# A minibinder against a Pseudomonas ASCH domain-containing protein

The target, an ASCH domain-containing protein from Pseudomonas: MVAFNFMARFAPSVEDGTKRQTIRAAGKRRPPRRGEQLQLYTGMRTRNCRLLRTAPCKAVYPIAMDLAARRVRVQTGDVMGELDAEEVNHLAQADGFATAADFFEYFAATHGQTFAGHLIEWEV

The starting design, a 66-residue minibinder: MEKLKKEILKKFAKLPEYKAFLKSDRGKFLKFKLKYAKSKEEIRKTFLQMAEVMGLSEEEFEKIIN

Computed backbone of the complex, before any changes:
Amino acid sequence: MVAFNFMARFAPSVEDGTKRQTIRAAGKRRPPRRGEQLQLYTGMRTRNCRLLRTAPCKAVYPIAMDLAARRVRVQTGDVMGELDAEEVNHLAQADGFATAADFFEYFAATHGQTFAGHLIEWEV
Amino acid sequence: MEKLKKEILKKFAKLPEYKAFLKSDRGKFLKFKLKYAKSKEEIRKTFLQMAEVMGLSEEEFEKIIN
């Protein structure tokens, strides 16, 4: 069981199944594995905590971003591959942002110039 | 567009080179990229790259796509 919290702005799309992935920084806790059940919440550690969806993890990919240069690399095998601009825009939209610019501004505000973590997808 | 991707993938999956393609790093990355392709042009471009990795001629690719 792995729990993820979502900001209120993303909660409707997580709940209705249109948002099927999240990007999380590398940290102390291991990323989920394919097949593990994910519990997707909003308002965790508040009195407004609500379970949005429970879903099995579909895939986990290491992801690295140069937030200043707006470049994204994803590891799908043994090496990192770089996404082109169209693919970055579609990734940003899948992550719940209207534009790639909004996506990079959000991550830069919280992570500065670089990001390393995982792209986590679930079944809907 | 997702229906188009599935239809074309069915044809690629019948090719003998497909299993080896899926195991390769290039194949894994192209399959990931296809997930995020949204227009007919993006989809076609990605499948052409897949065909190139699998060793198909452009003529062989056109027969599968059309």

The site on the target included strand residues Y61, V74, T76, L119 and E121, a loop around D78, and a helix bearing E86, E87, H90 and L91. The binder faced it mainly with helix 3, along with the following loop and helix 4. All structures and binding outcomes here came from computer prediction, and none was measured.

Each trial mutated the parent, meaning the best design up to that point. Mutations came in groups, so their individual effects usually had to be inferred.

## Along helix 3, from the target's loop to its helix

In trial 1, once D25T and K38E were introduced, the binder was predicted to bind more weakly. Binder D25, in helix 3, had hydrogen-bonded to the backbone of target D78, whereas threonine only grazed the loop. Binder E38, in the loop after helix 3, rested on target H90 as lysine had. The lost bond was a plausible cause, as was adding negative charge near an acidic surface.

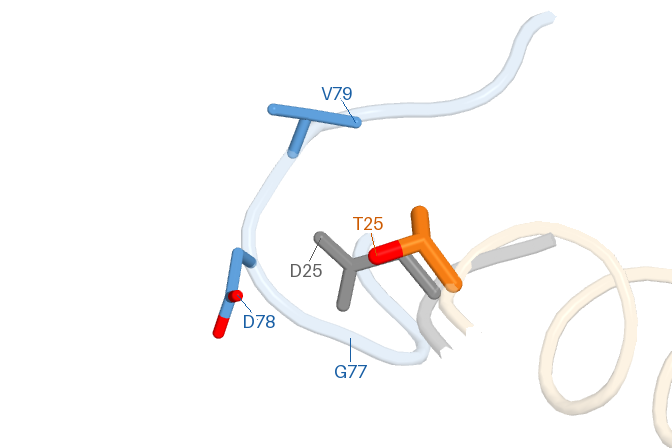
D25T beside target G77, D78 and V79, with the old side chain gray, the new one orange and target residues blue. These views use one predicted model apiece and draw its polar contacts as dashes; the discussion ignores those that don't recur across predictions.

Trial 2 changed the binder by K35F and Y36F, and the predicted result was severely impaired binding. Binder K35 had formed a salt bridge with target E121 and a hydrogen bond with target Y61, while binder Y36 had also bonded to target E121. The variant had no reliable placement. Phenylalanine lacks both the amine and the hydroxyl, suggesting that these polar groups mattered.

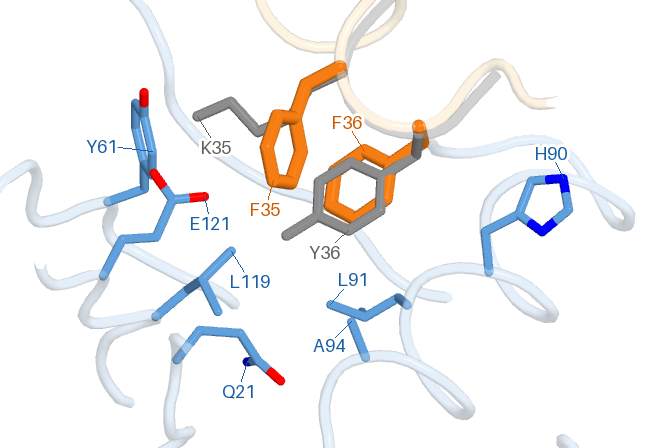
K35F and Y36F near target Y61, H90, L91 and E121.

For trial 3, D25E, F32L and Y36L gave much weaker computed binding. Binder F32 had covered target Y61, V74, T76, L83 and L119, and binder Y36 had lain against target H90 and L91. With both rings replaced by smaller side chains and the acid at position 25 lengthened, the model could not settle on an arrangement, leaving the blame unassigned.

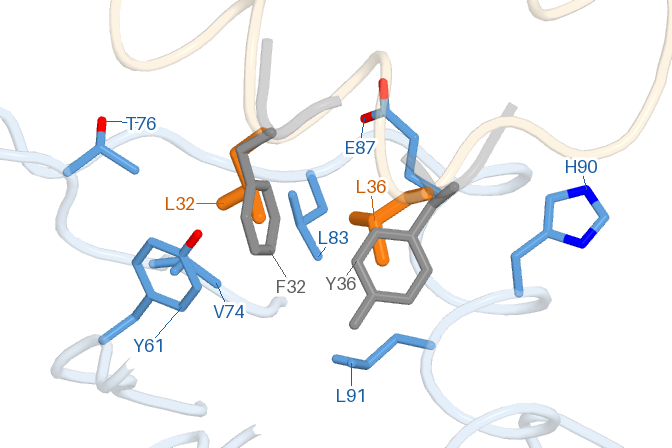
F32L and Y36L near target Y61, V74, L83, H90 and L91.

With F32M and E42D in trial 4, predicted binding was neither appreciably tighter nor weaker. Binder M32 reached only Y61 and V74 of the target patch. In helix 4, binder D42 lost glutamate's hydrogen bond to target H90 and sat near the like charges of target D84 and E86. Binder D25 meanwhile gained a backbone hydrogen bond to target T76, which may have compensated. The ring at position 32 appeared dispensable.

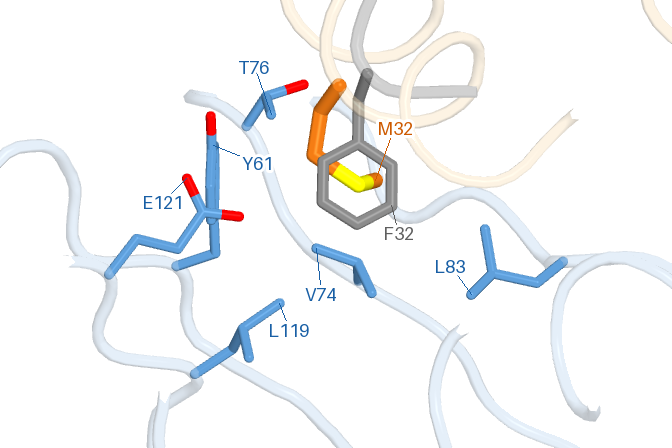
F32M against target Y61, V74, T76, L83 and L119.

Trial 5 brought in F32D and E42N, with a predicted impairment of binding. The binder adopted a different pose, in which its D32 hydrogen-bonded to the backbone of target D78 and V79 and its N42 had no stable partner. Burying a carboxylate against a largely hydrophobic patch is costly, which could explain the move.

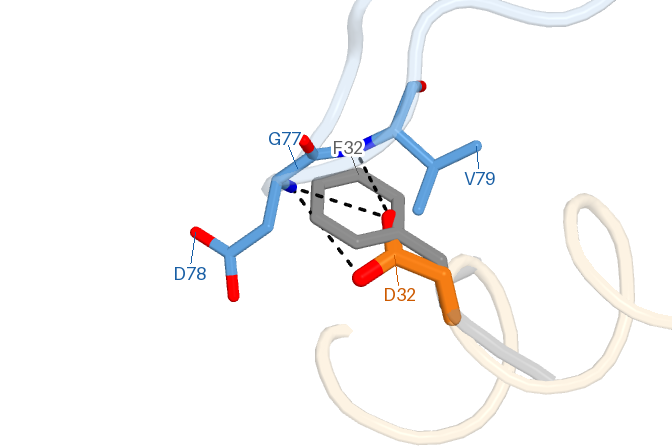
F32D near target G77, D78 and V79, with the old binder overlaid on the new pose.

## The rim and center of the interface

Computed for D25N and K31H in trial 6 was tighter binding, and this variant became the parent. Binder N25 kept the hydrogen bond to the backbone of target D78, added packing on target V79, and removed a negative charge from beside D78. Position 31 of helix 3 made no lasting contact before or after. Binder K38 also gained a hydrogen bond to target Q93. Charge relief may have helped, but neither mutation was tested alone.

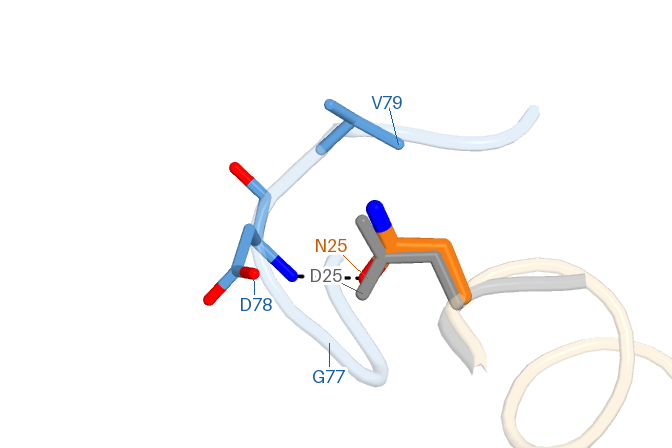
D25N beside target G77, D78 and V79.

Once trial 7 introduced K28N, K33Y and K45Y, the binder was expected to bind far more weakly. Binder K28 had leaned on target T76. In the parent, binder K33 formed a salt bridge with target E87, and K45 in helix 4 did so with target D84 and E86. No trustworthy pose emerged, possibly because the replacements could not pair with these acids.

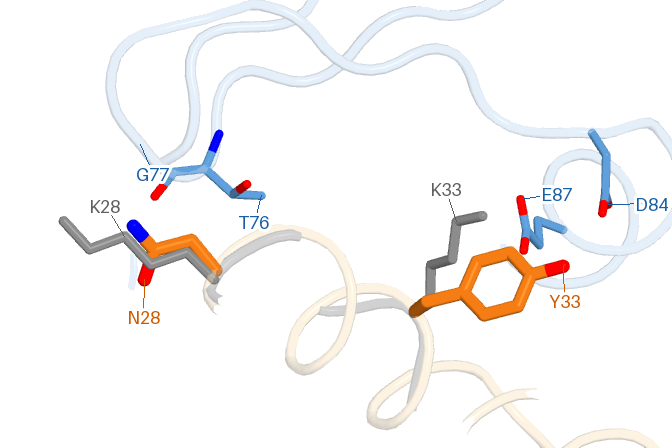
K28N and K33Y near target T76, D84 and E87, with the variant overlaid on the earlier design's pose.

Trial 8 altered the binder by Y36E and K45A, and a large predicted loss of binding followed. Binder Y36 had packed against target L91 and A94 while hydrogen-bonding to E121. Glutamate would offer less hydrophobic surface and bring an acid toward an acid, and alanine could not keep the salt bridges of binder K45. Either might explain why the model placed this variant with little confidence.

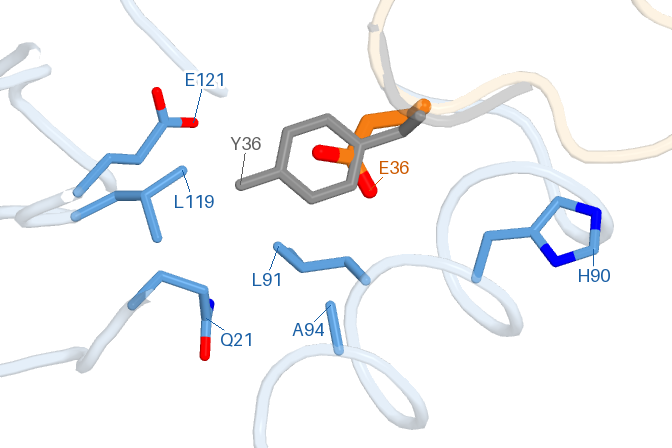
Y36E near target L91, A94 and E121, with the variant overlaid on the earlier design's pose.

For trial 9, F29M and Y36F yielded much weaker computed binding. Binder M29, in helix 3, kept the backbone hydrogen bond to target T76 but lost phenylalanine's contact with target L83. Binder F36 packed on target H90 and L91 but had no hydroxyl for E121, and binder K35 stopped packing on that glutamate too. Even these conservative substitutions seemed to loosen the fit.

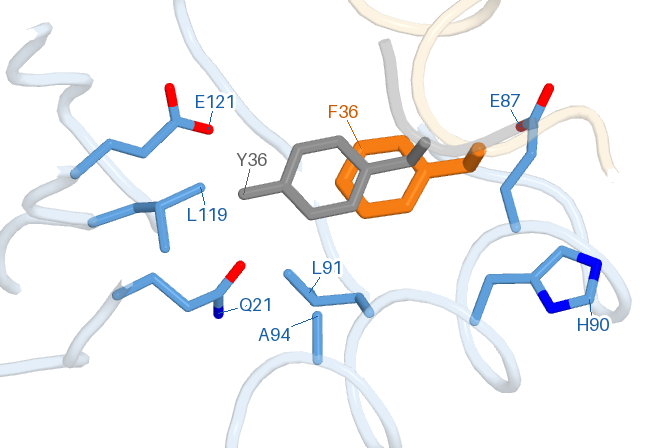
Y36F among target H90, L91, A94 and E121.

## Helix 3 over the target's strands

With N25D and F32I in trial 10, the binder was predicted to bind more tightly, and it became the parent. The restored binder D25 lay along target T76, G77 and V79, hydrogen-bonding to T76 and to the backbone of D78. Binder I32 touched only target Y61, but binder F29 added packing on target T76, V79 and E82. A smaller residue at 32 may have let its neighbors settle in, although binder K35 lost its bond to target Y61. Evidently the like charge at position 25 was tolerable.

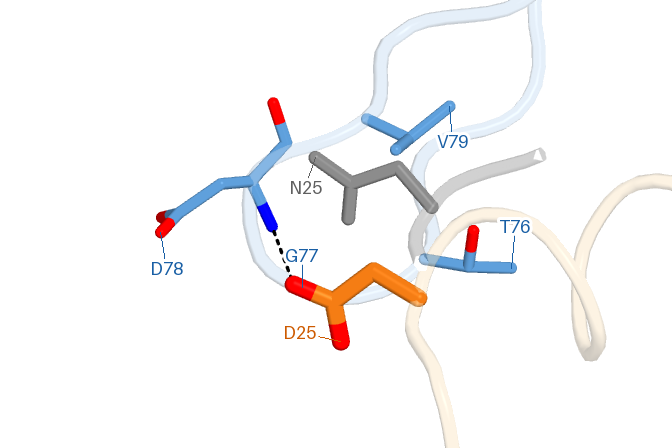
N25D beside target T76, G77, D78 and V79.

Trial 11 applied F29L and E42D, for a severe predicted impairment of binding. Binder L29 still touched target T76, V79 and G81 but no longer reached E82 or L83. Binder D42 sat close to the negative charges of target D84, E86 and E87. New hydrogen bonds from binder K33 and S39 did not make up the difference. Because E42D had appeared in a neutral trial, the lost ring was the likelier culprit.

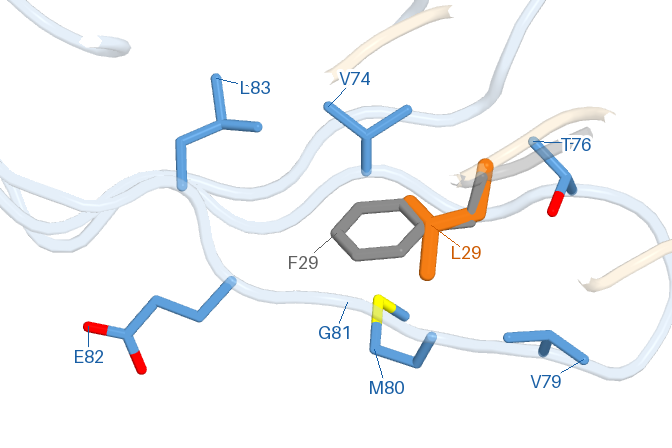
F29L against target T76, V79, G81, E82 and L83.

Computed for K28Q, H31Y and I32L in trial 12 was far weaker binding. Binder Q28 still lay on target T76, Y31 made no stable contact, and L32 added target V74 to its contact with Y61. These local changes did not explain the drop. Farther along the helix, however, binder K35 and Y36 lost the hydrogen bonds they had made to target Q21 in the parent, perhaps reflecting a shift in seating.

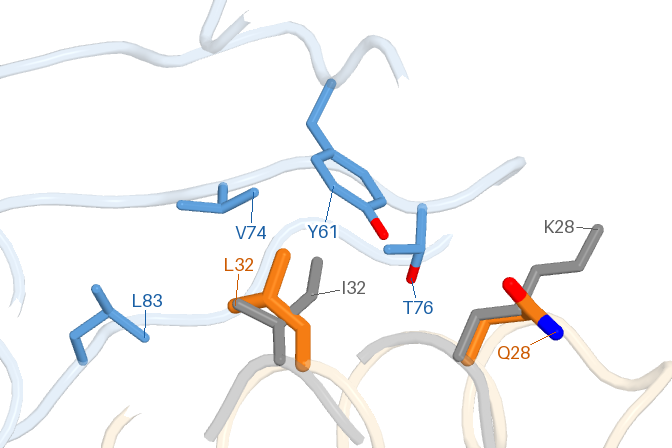
I32L and K28Q near target Y61, V74, T76 and L83.

## The acidic patch and the opposite edge

Once K33R and E42V were introduced in trial 13, the binder became a much weaker one in the model. Binder R33 kept the salt bridge to target E87 and added one to D84. Binder V42 packed on target E86 without the former like charge, and binder S39 gained hydrogen bonds to that residue. These contacts looked favorable and did not account for the outcome.

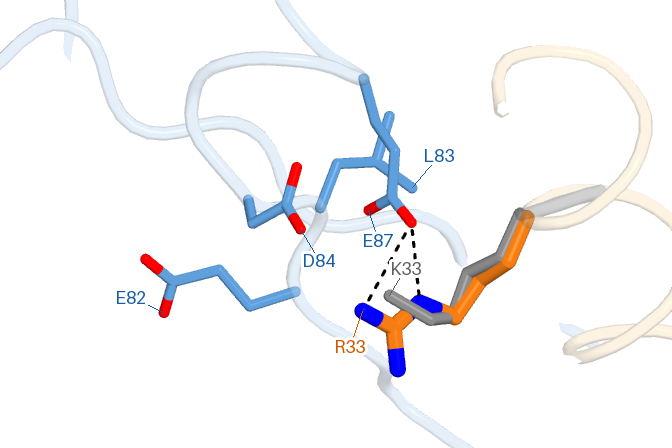
K33R near target D84 and E87.

Trial 14 changed the binder by K28G and E42L, with essentially no net effect on predicted binding. Binder G28 almost lost touch with target T76. Binder L42 packed on target E86 with no charge conflict, and binder S39 gained a hydrogen bond there. A loss at one edge may have offset a gain at the other, or both mutations may have mattered little.

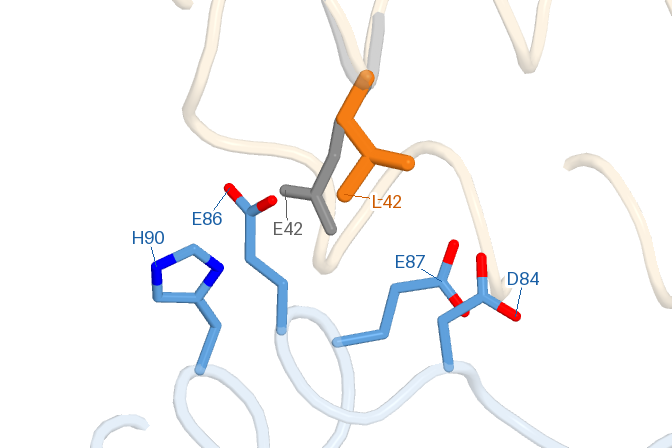
E42L near target D84, E86, E87 and H90.

For trial 15, D25Y and F29L produced much weaker computed binding. The pose changed: binder Y25 moved onto target Y61, V74, L83 and L119, while binder L29 ended up against target E87 and H90. A bulky ring may have suited the hydrophobic patch better than the loop, drawing the helix out of register while position 29 lacked its own ring.

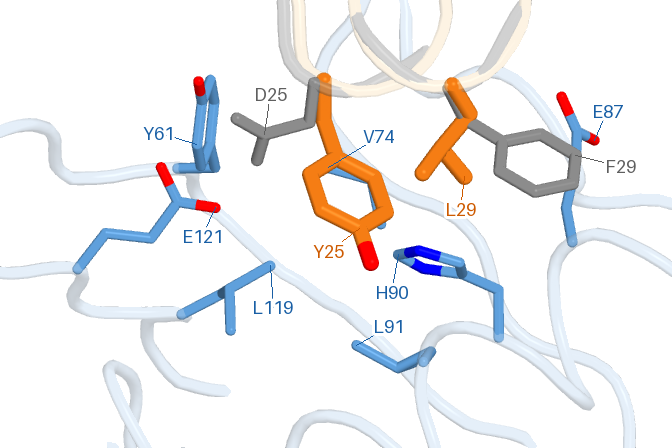
D25Y and F29L near target Y61, V74, E87 and H90, with the old binder overlaid on the new pose.

With F29T and K35M in trial 16, the binder was predicted to bind far less tightly. Threonine was probably too small to cover the target surface from T76 to L83 as binder F29 had. Methionine could not reproduce the salt bridge from binder K35 to target E121 or its hydrogen bond to target Q21. The model found no convincing pose.

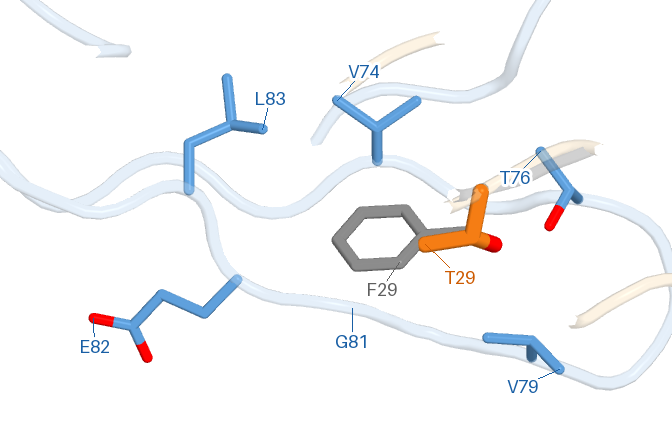
F29T near target T76, V79, G81 and L83, with the variant overlaid on the earlier design's pose.

Trial 17 combined K28N and F29L, and predicted binding fell steeply. Both binder residues had rested on target T76, with F29 extending to target E82 and L83. The variant's placement was too uncertain to assign new contacts. Since glycine at 28 had been tolerated in trial 14, losing the phenylalanine was the stronger suspect.

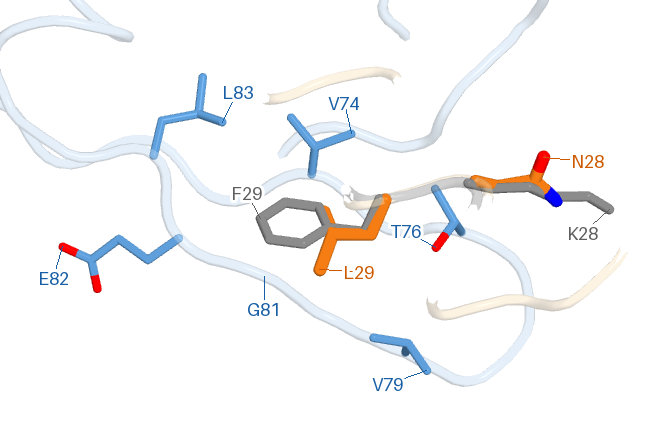
F29L and K28N near target T76, V79, G81 and L83.

Computed for K28R, E42S and N66Q in trial 18 was tighter binding, and the mutations were kept. Binder R28 packed on target T76 as lysine had, and the terminal position 66 had no steady contact either way. Binder S42 replaced a like-charge encounter with a hydrogen bond to target E86, and the binder's loop residues K38 and S39 gained bonds to it too. This polar network was a plausible source of the gain, though E42S was never isolated.

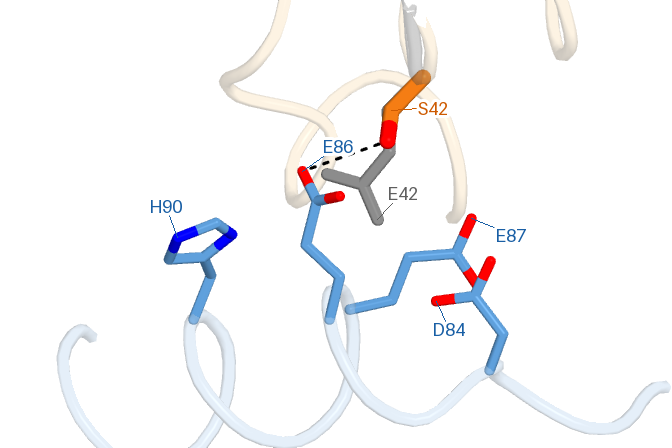
E42S near target D84, E86, E87 and H90.

## What this target wants from a binder

The best design came from trial 18 and carried K28R, K31H, F32I, E42S and N66Q relative to the start. It had a confidently modelled interface and far better predicted binding than the starting design.

Its sequence: MEKLKKEILKKFAKLPEYKAFLKSDRGRFLHIKLKYAKSKESIRKTFLQMAEVMGLSEEEFEKIIQ

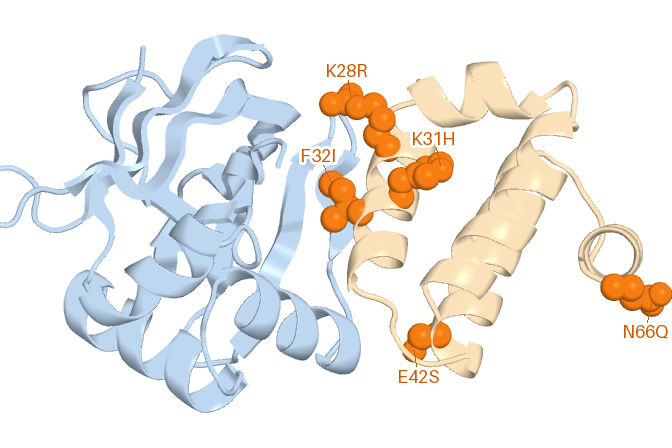
The final complex, with the target pale blue, the binder pale orange and side chains that differ from the start as orange spheres.

The predictions favored a helix 3 anchored by two aromatic residues: binder F29 across target T76, V79 and G81 to L83, and binder Y36 against target H90 and L91, with its hydroxyl available for target Q21 or E121. Every variant replacing either had much weaker predicted binding, although each carried other mutations too.

They also favored keeping binder K33 opposite target E87, K35 opposite target E121, and K45, which had earlier paired with target D84 and E86. At binder position 25, aspartate or asparagine suited the backbone of target D78. Position 32 accepted phenylalanine, methionine or isoleucine against target Y61, with isoleucine in the best design, yet both leucine variants fared badly. Serine at binder position 42, together with S39, offered uncharged hydrogen-bond donors to target E86. The evidence for particular residues at binder positions 28, 31 and 66 was thin.

The predictions argued against acids at binder positions 32 and 36, a bulky ring at 25, and trading the interface lysines for uncharged side chains. They also cautioned against trusting conservative substitutions or extra contacts, since both appeared in designs expected to bind much more weakly.